# A minibinder against elongation factor P

The binder covers a patch of strands and loops on elongation factor P from Mycoplasmatota, where exposed hydrophobic side chains lie among acidic and polar ones. Two helices of the 66-residue binder face this surface.

Target sequence: MINVNEFKPGITFEDEGNIYVVLTAQHSKQGRGQANVKAKVKNLRTGSTTLKSYTGGDKVQKAHIEKKPMDYLYNDGSNIILMDQESFEQIEIDVKKVEWELNFLTEGMKILVRQYQNEILDIEIPINIELKVINAPDAVKGNTTTNPQKKVIVETGYELEVPMFIKEGETIIVSSETGKYGGKSSK

Starting binder: SEEERLFEMNMAEGRKLLRIIYRLMRERGLSKRQVRENHKRIVHVIKQIPLAEAVEYLRAIVRALQ

The predicted pose of the binder on its target:
């Protein structure tokens, strides 16, 4: 059991048959009134974000989330296929559960699978991903006195804006958190 | 320790070889079911033998598929 007064980003808990992670928590007390905790939480089974209010002193069951290292093998169109790094056993995860991550997954990528009591919740991928540019337009004429951007497509099919000097065939760093250009790879 | 380093190297090689095997199987046109069934058989074998021998077993499979 954990007291909601201890809520902060990253705390995982059970409530009403769901598993949540705290994204943000605001603790307030108005005068001599009872404390209030407003928590923005993500449902780890559905991916939905909601705002929950708790009375200070309320208790919820803390959830212990395991992170299992796995290798991304491939996408078969309906599922991503992963292999446990220690046991070599394969698991499948519905692509609908990992739509954002699909923009960054490359074969052989090491990832973490988050589990609760053997239930697969989601995946965690590296924050900085090296991706090869497979389509880049020629530099845009004209407004070169600012930091102009162009749209490119990387090997996963993801489209993002990059500086004009990025060329097809180059490897760039992309943030898996924001989807934005994070620099040119040293290779 | 050196023992831990050798273990990690062999595990990494095994993971690499398995990825190559599954890629080669898909390139040969094996169905999703066929790849899954072959995977189960391969894992069953490598779990019963020492890790270094498992790596050599996987290398032999790669050679046969190339």
């Amino acid at each position: 059991m954990i007291n909601v007064n201890e809520f902060k980003p990253g705390i995982t808990f059970e409530d009403e048959g769901n598993i949540y992670v705290v994204l943000t928590a605001q603790h307030s007390k108005q005068g001599r009134g009872q404390a209030n905790v407003k928590a923005k939480v993500k449902n780890l089974r559905t991916g939905s974000t909601t705002l929950k209010s708790y009375t200070g002193g309320d208790k919820v069951q803390k959830a212990h989330i395991e992170k299992k290292p796995m290798d991304y093998l491939y996408n078969d169109g309906s599922n991503i296929i992963l292999m446990d790094q220690e046991s070599f056993e394969q698991i499948e995860i519905d692509v609908k559960k990992v739509e954002w991550e699909l923009n960054f997954l490359t074969e052989g990528m090491k990832i973490l699978v988050r589990q609760y009591q053997n239930e697969i919740l989601d995946i965690e991928i590296p924050i900085n991903i090296e991706l090869k540019v497979i389509n880049a337009p020629d530099a845009v004429k004209g407004n070169t006195t600012t930091n102009p951007q162009k749209k490119v497509i990387v090997e996963t099919g993801y489209e993002l804006e990059v500086p004009m000097f990025i060329k097809e065939g180059e490897t760039i760093i992309v943030s898996s958190e924001t989807g934005k250009y994070g620099g040119k790879s040293s290779k | 320790s050196e023992e831990e380093r050798l273990f990690e190297m062999n595990m990494a090689e095994g993971r690499k070889l398995l990825r190559i095997i599954y890629r080669l199987m898909r390139e040969r046109g094996l169905s999703k079911r066929q790849v899954r069934e072959n995977h189960k058989r391969i894992v069953h074998v490598i779990k019963q033998i020492p890790l270094a021998e498992a790596v050599e077993y996987l290398r032999a499979i790669v050679r046969a598929l190339q």

All structures here are computed, as is every judgment that binding strengthens, weakens or holds; nothing is measured. Each variant is made from the best design so far and compared with it. Residues numbered above 70 are the target's, and the rest are the binder's.

## The middle of helix 1

Does predicted binding rise with alanine in place of Leu18? No, it falls. Leucine rests against the target's Met83 and Phe88, and with alanine the binder has no reliable modelled placement. A methyl group is probably too short to cover this greasy patch.

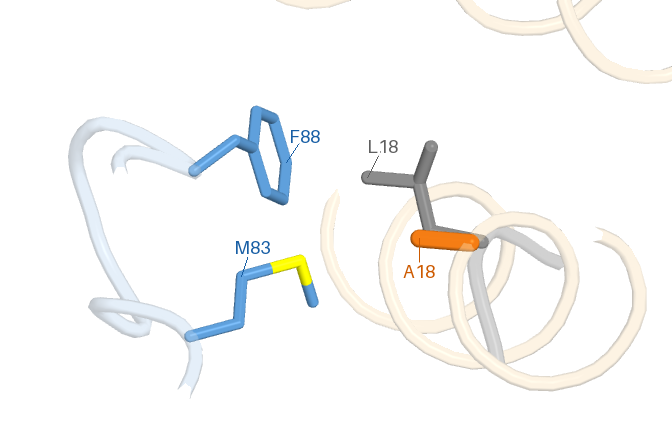
Alanine in place of Leu18 near Met83 and Phe88, with the old side chain gray, the new one orange and target residues blue. These views use one predicted model apiece and draw its polar contacts as dashes; the text follows the consensus of the predictions, so the two can differ.

Would tyrosine in place of Leu18 improve the design? No, it is a predicted setback. The complex again becomes uncertain, perhaps because a bulky, rigid ring cannot fit where leucine does.

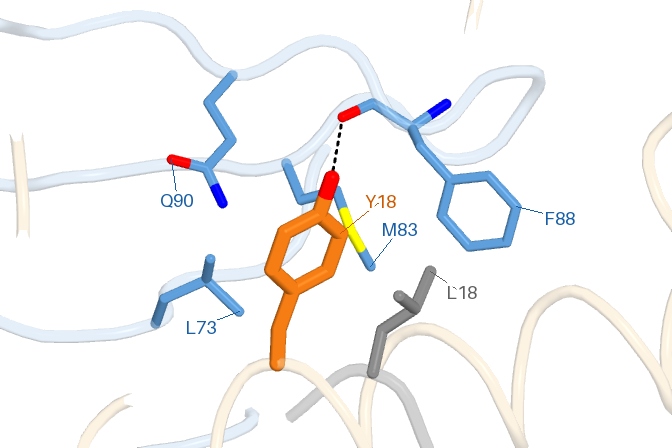
Tyrosine in place of Leu18, with target Leu73, Met83, Phe88 and Gln90.

## Along helix 2

How does threonine in place of Arg36 change binding? It greatly boosts predicted binding. A salt bridge to the target's Glu92 gives way to a hydrogen bond with Gln90, while Tyr22 gains contact with Tyr74 and Ile81, and His39 with Met83. The shorter side chain may let both helices settle more snugly. This swap is carried forward.

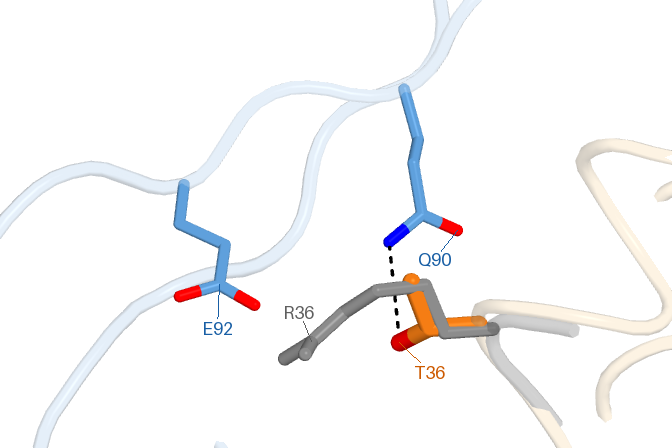
Threonine in place of Arg36, with target Gln90 and Glu92.

Does arginine in place of Ile46 tend to improve or spoil binding? It spoils predicted binding badly. Isoleucine lies against the target's Phe88, whereas the variant finds no dependable fit. A charged group probably suits this hydrophobic contact poorly.

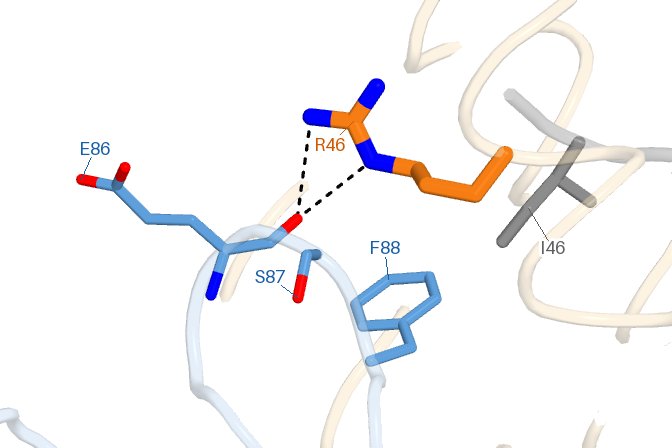
Arginine in place of Ile46, with target Glu86, Ser87 and Phe88.

Is serine in place of Lys47 a help, a hindrance or neither? A hindrance, by prediction. Lysine touches the target's Ser87 and pairs with Glu89, but serine seems too short to hold either. A salt bridge from Arg23 to Glu107 also disappears.

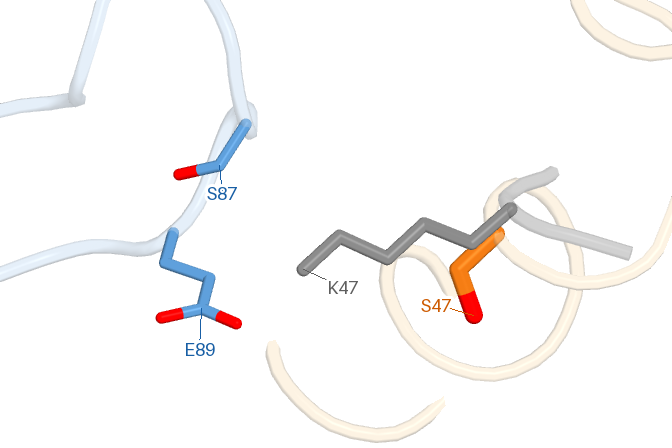
Serine in place of Lys47, with target Ser87 and Glu89.

## The inward faces of both helices

Does binding rise with glutamine in place of Tyr22 and tyrosine in place of Val43? No, it is predicted to fall steeply. Tyr22 meets the target's Leu73, Tyr74 and Ile81, and Val43 meets Phe88. The variant cannot be placed with confidence, and neither swap can be blamed alone.

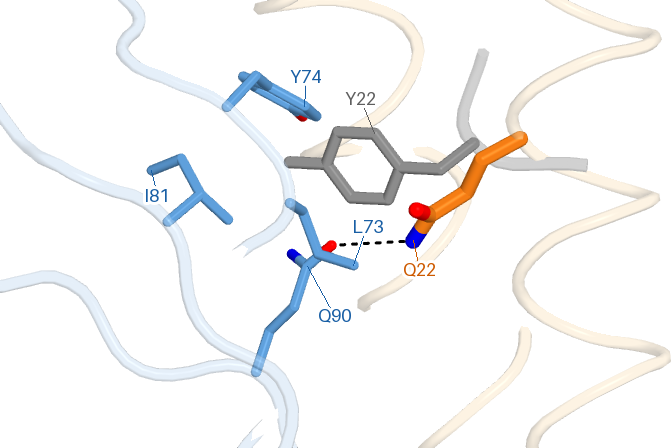
Glutamine in place of Tyr22, with target Leu73, Tyr74, Ile81 and Gln90.

Would tryptophan in place of Gly14, with isoleucine in place of Leu18, be an improvement? No, a large predicted setback. Gly14 only grazes the target's Phe88, which Leu18 contacts along with Met83. No trustworthy arrangement emerges after the swaps; tryptophan's bulk or isoleucine's branching could be responsible.

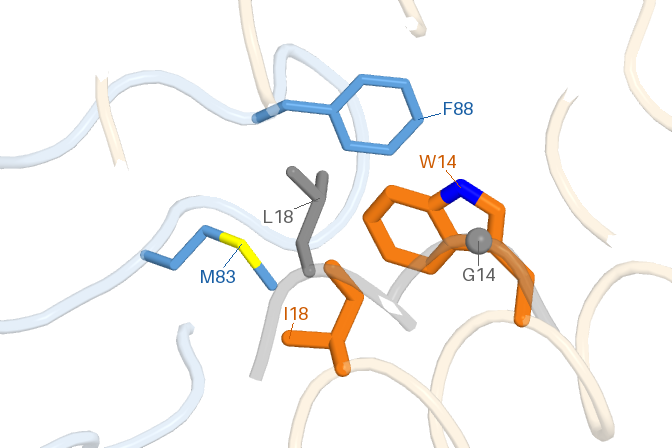
Tryptophan in place of Gly14 and isoleucine in place of Leu18, with target Met83 and Phe88.

What do valine in place of Leu18 and isoleucine in place of Val43 do to binding? They sharply erode predicted binding. Position 18 keeps the target's Met83 but loses Phe88, which position 43 still touches. His39 also leaves Met83, and Lys47 stops resting on Ser87, suggesting that modest changes of shape can together disturb the wider fit.

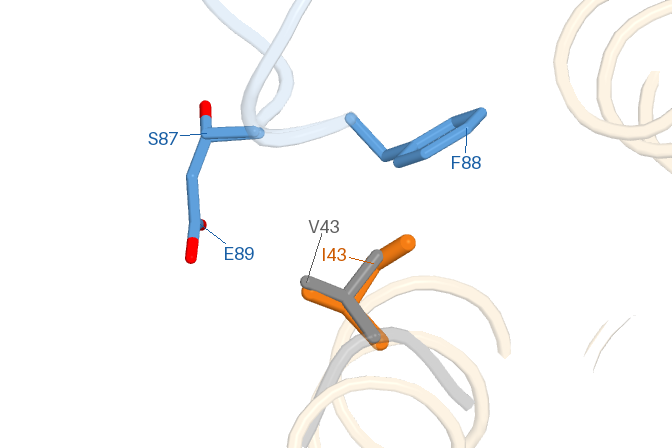
Isoleucine in place of Val43, with target Ser87, Phe88 and Glu89.

Do arginine in place of Leu18 and isoleucine in place of Lys47 improve or spoil binding? They are predicted to spoil it severely, leaving the binder's position unresolved. One brings charge to the target's Met83 and Phe88, and the other removes the partner of Glu89. Either might contribute.

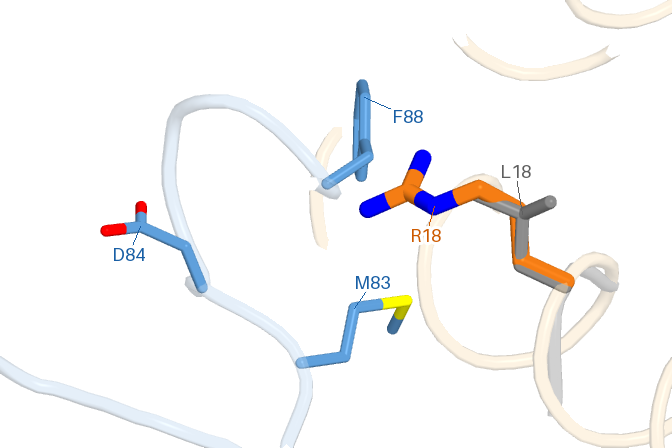
Arginine in place of Leu18, overlaid on the earlier design's pose, with target Met83, Asp84 and Phe88.

What is the verdict on isoleucine in place of Gly14 with threonine in place of Arg19? A predicted help. Ile14 sits against the target's Phe88, which glycine hardly reaches. Thr19 keeps Leu73 and adds Glu107, while Arg15 takes over the salt bridge to Asp71. Tyr22 loses Tyr74 and Ile81, and Arg15 its hydrogen bond to Gln85. Better coverage of Phe88 may outweigh these losses, though neither swap is tested alone. Both are kept.

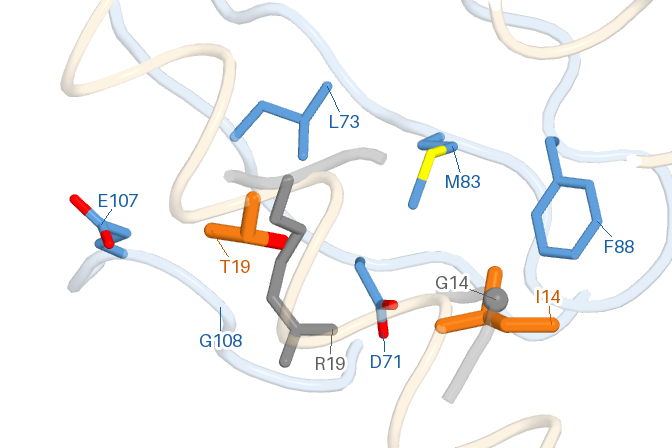
Isoleucine in place of Gly14 and threonine in place of Arg19, with target Asp71, Leu73, Met83, Phe88, Glu107 and Gly108.

## Across the target's Gln90, Leu73 and Tyr74

Does binding rise with asparagine in place of His39? No, predicted binding drops sharply. Asparagine keeps the hydrogen bond to the target's Phe88 backbone and adds one to Gln90, but loses histidine's packing against Phe88. Contacts along helix 1 also rearrange. The histidine ring may supply a fit that hydrogen bonds cannot replace.

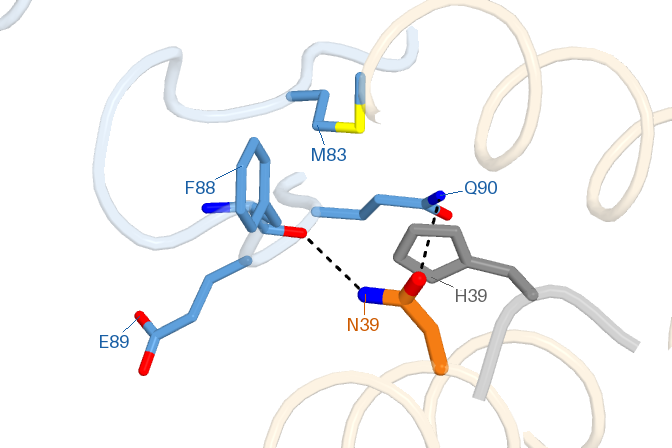
Asparagine in place of His39, with target Met83, Phe88, Glu89 and Gln90.

Would leucine in place of Thr19 and alanine in place of Arg26 improve on the best design so far? No, a setback is predicted. Position 19 keeps the target's Leu73 but trades Glu107 for Gly108, and position 26 lets go of Tyr74. Other contacts shift too, so the cause is unclear.

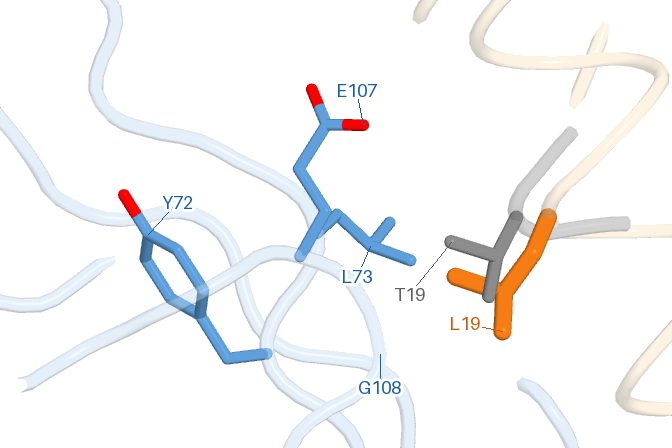
Leucine in place of Thr19, with target Tyr72, Leu73, Glu107 and Gly108.

How does valine in place of Tyr22 affect binding? It boosts modelled binding. Tyrosine here touches only the target's Leu73, whereas valine also meets Tyr74. His39 moves its packing from Phe88 to Met83, Lys47 pairs with Glu89, and Arg15 exchanges Asp71 for the Gln85 backbone. A compact side chain may seat the helix better. This swap is carried forward.

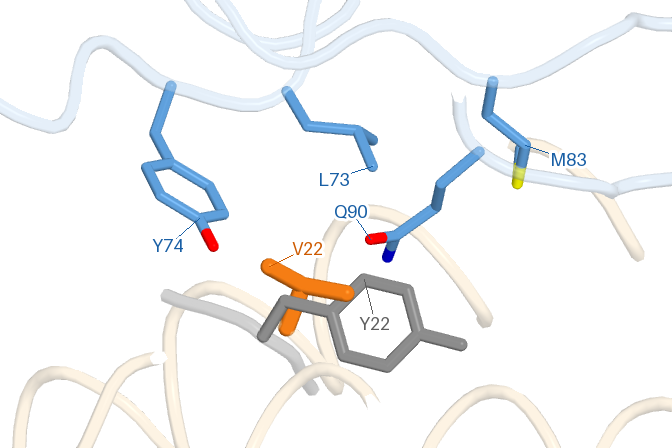
Valine in place of Tyr22, with target Leu73, Tyr74, Met83 and Gln90.

Does asparagine in place of Val22 improve or spoil binding? Seemingly neither, in the prediction. It keeps the target's Tyr74 and loses Leu73, with a new hydrogen bond to Gln90 perhaps compensating. Valine stays.

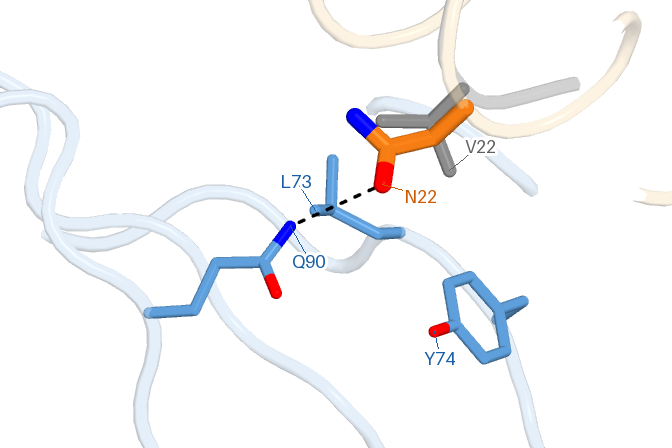
Asparagine in place of Val22, with target Leu73, Tyr74 and Gln90.

Are arginine in place of Met9 and isoleucine in place of Thr19 a help or a hindrance? Neither, as computed. Position 9 makes no lasting target contact either way. Ile19 adds Asp71 and Gly108 to threonine's contacts without evident benefit, and the pair is not kept.

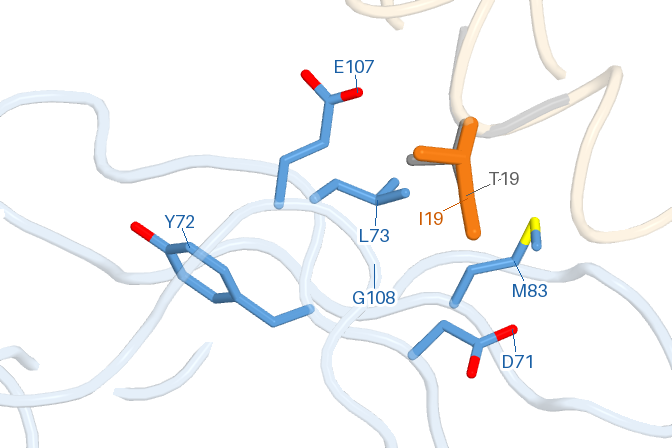
Isoleucine in place of Thr19, with target Asp71, Tyr72, Leu73, Met83, Glu107 and Gly108.

## Around the target's Phe88

Does predicted binding rise with methionine in place of Val43? No, it stays flat. Methionine keeps the target's Phe88 and extends to Glu89, its flexibility probably accommodating the extra length. Valine is retained.

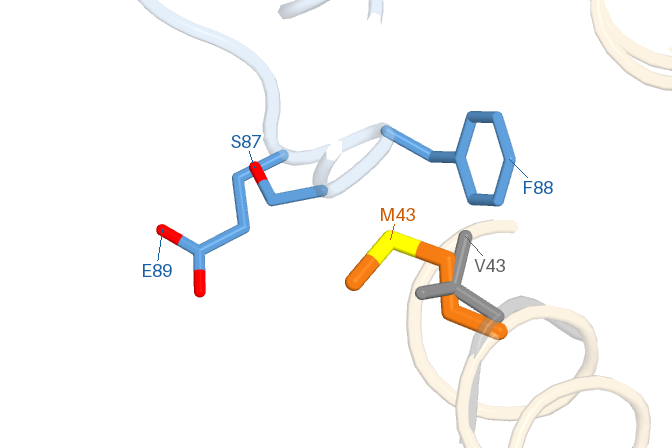
Methionine in place of Val43, with target Ser87, Phe88 and Glu89.

Would valine in place of Leu18, on its own, improve the design? No, it is predicted to be a lateral move, so leucine stays. Valine again holds the target's Met83 and loses Phe88. Ile14 may now cover for it, or the earlier drop may have depended on Ile43; the changed background leaves this open.

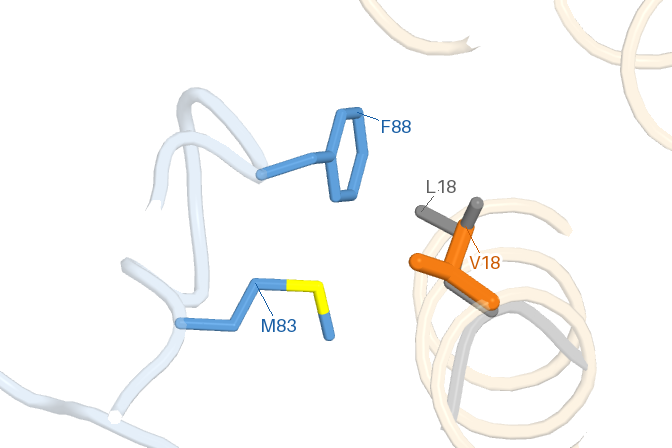
Valine in place of Leu18, with target Met83 and Phe88.

How does lysine in place of Arg15 change binding? It leaves predicted binding as is. Both lie along the target's Met83, Gln85 and Phe88 and hydrogen bond to Gln85, so either long, positive side chain seems to serve. Lysine sits near the like-charged Lys110, and Met11 loses Glu86, at no apparent net cost. Arginine remains.

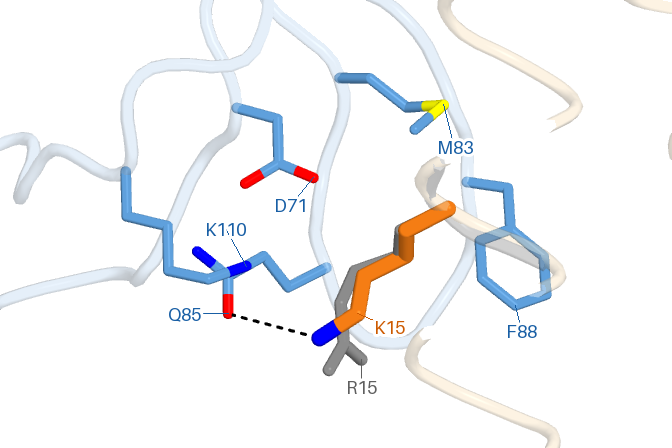
Lysine in place of Arg15, with target Asp71, Met83, Gln85, Phe88 and Lys110.

## The whole interface

The best design overall carries isoleucine in place of Gly14, threonine in place of both Arg19 and Arg36, and valine in place of Tyr22. It is predicted to bind far better than the start, with a confidently modelled interface.

Final binder: SEEERLFEMNMAEIRKLLTIIVRLMRERGLSKRQVTENHKRIVHVIKQIPLAEAVEYLRAIVRALQ

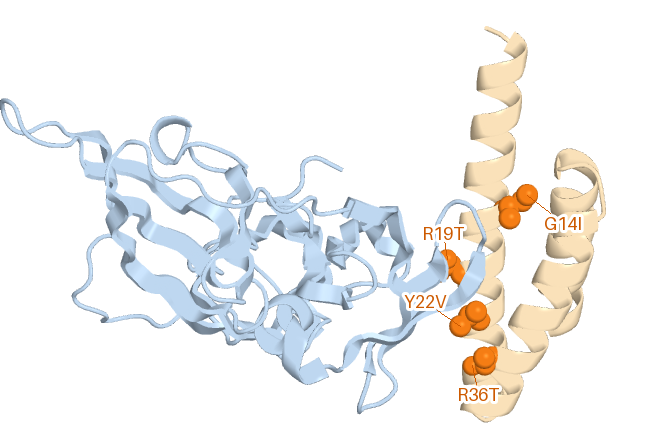
The final complex, with the target pale blue, the binder pale orange and side chains that differ from the start as orange spheres.

The predictions favor a hydrophobic cradle around the target's Phe88 and Met83, built from the binder's Met11, Ile14, Leu18, Val43 and Ile46, with arginine or lysine at 15. In this setting, valine at 18 or methionine at 43 is tolerated. They also favor histidine at 39, lysine at 47 to reach Glu89, threonine over arginine at 36, and a compact residue at 22. Toward the edge, the best design keeps Thr19 on Leu73, Arg26 on Tyr74, and Arg23 and Lys32 opposite acidic residues.

They disfavor alanine or tyrosine at 18, arginine at 46, asparagine at 39 and serine at 47. Side chains that fit the surface appear to matter more than simply adding contacts.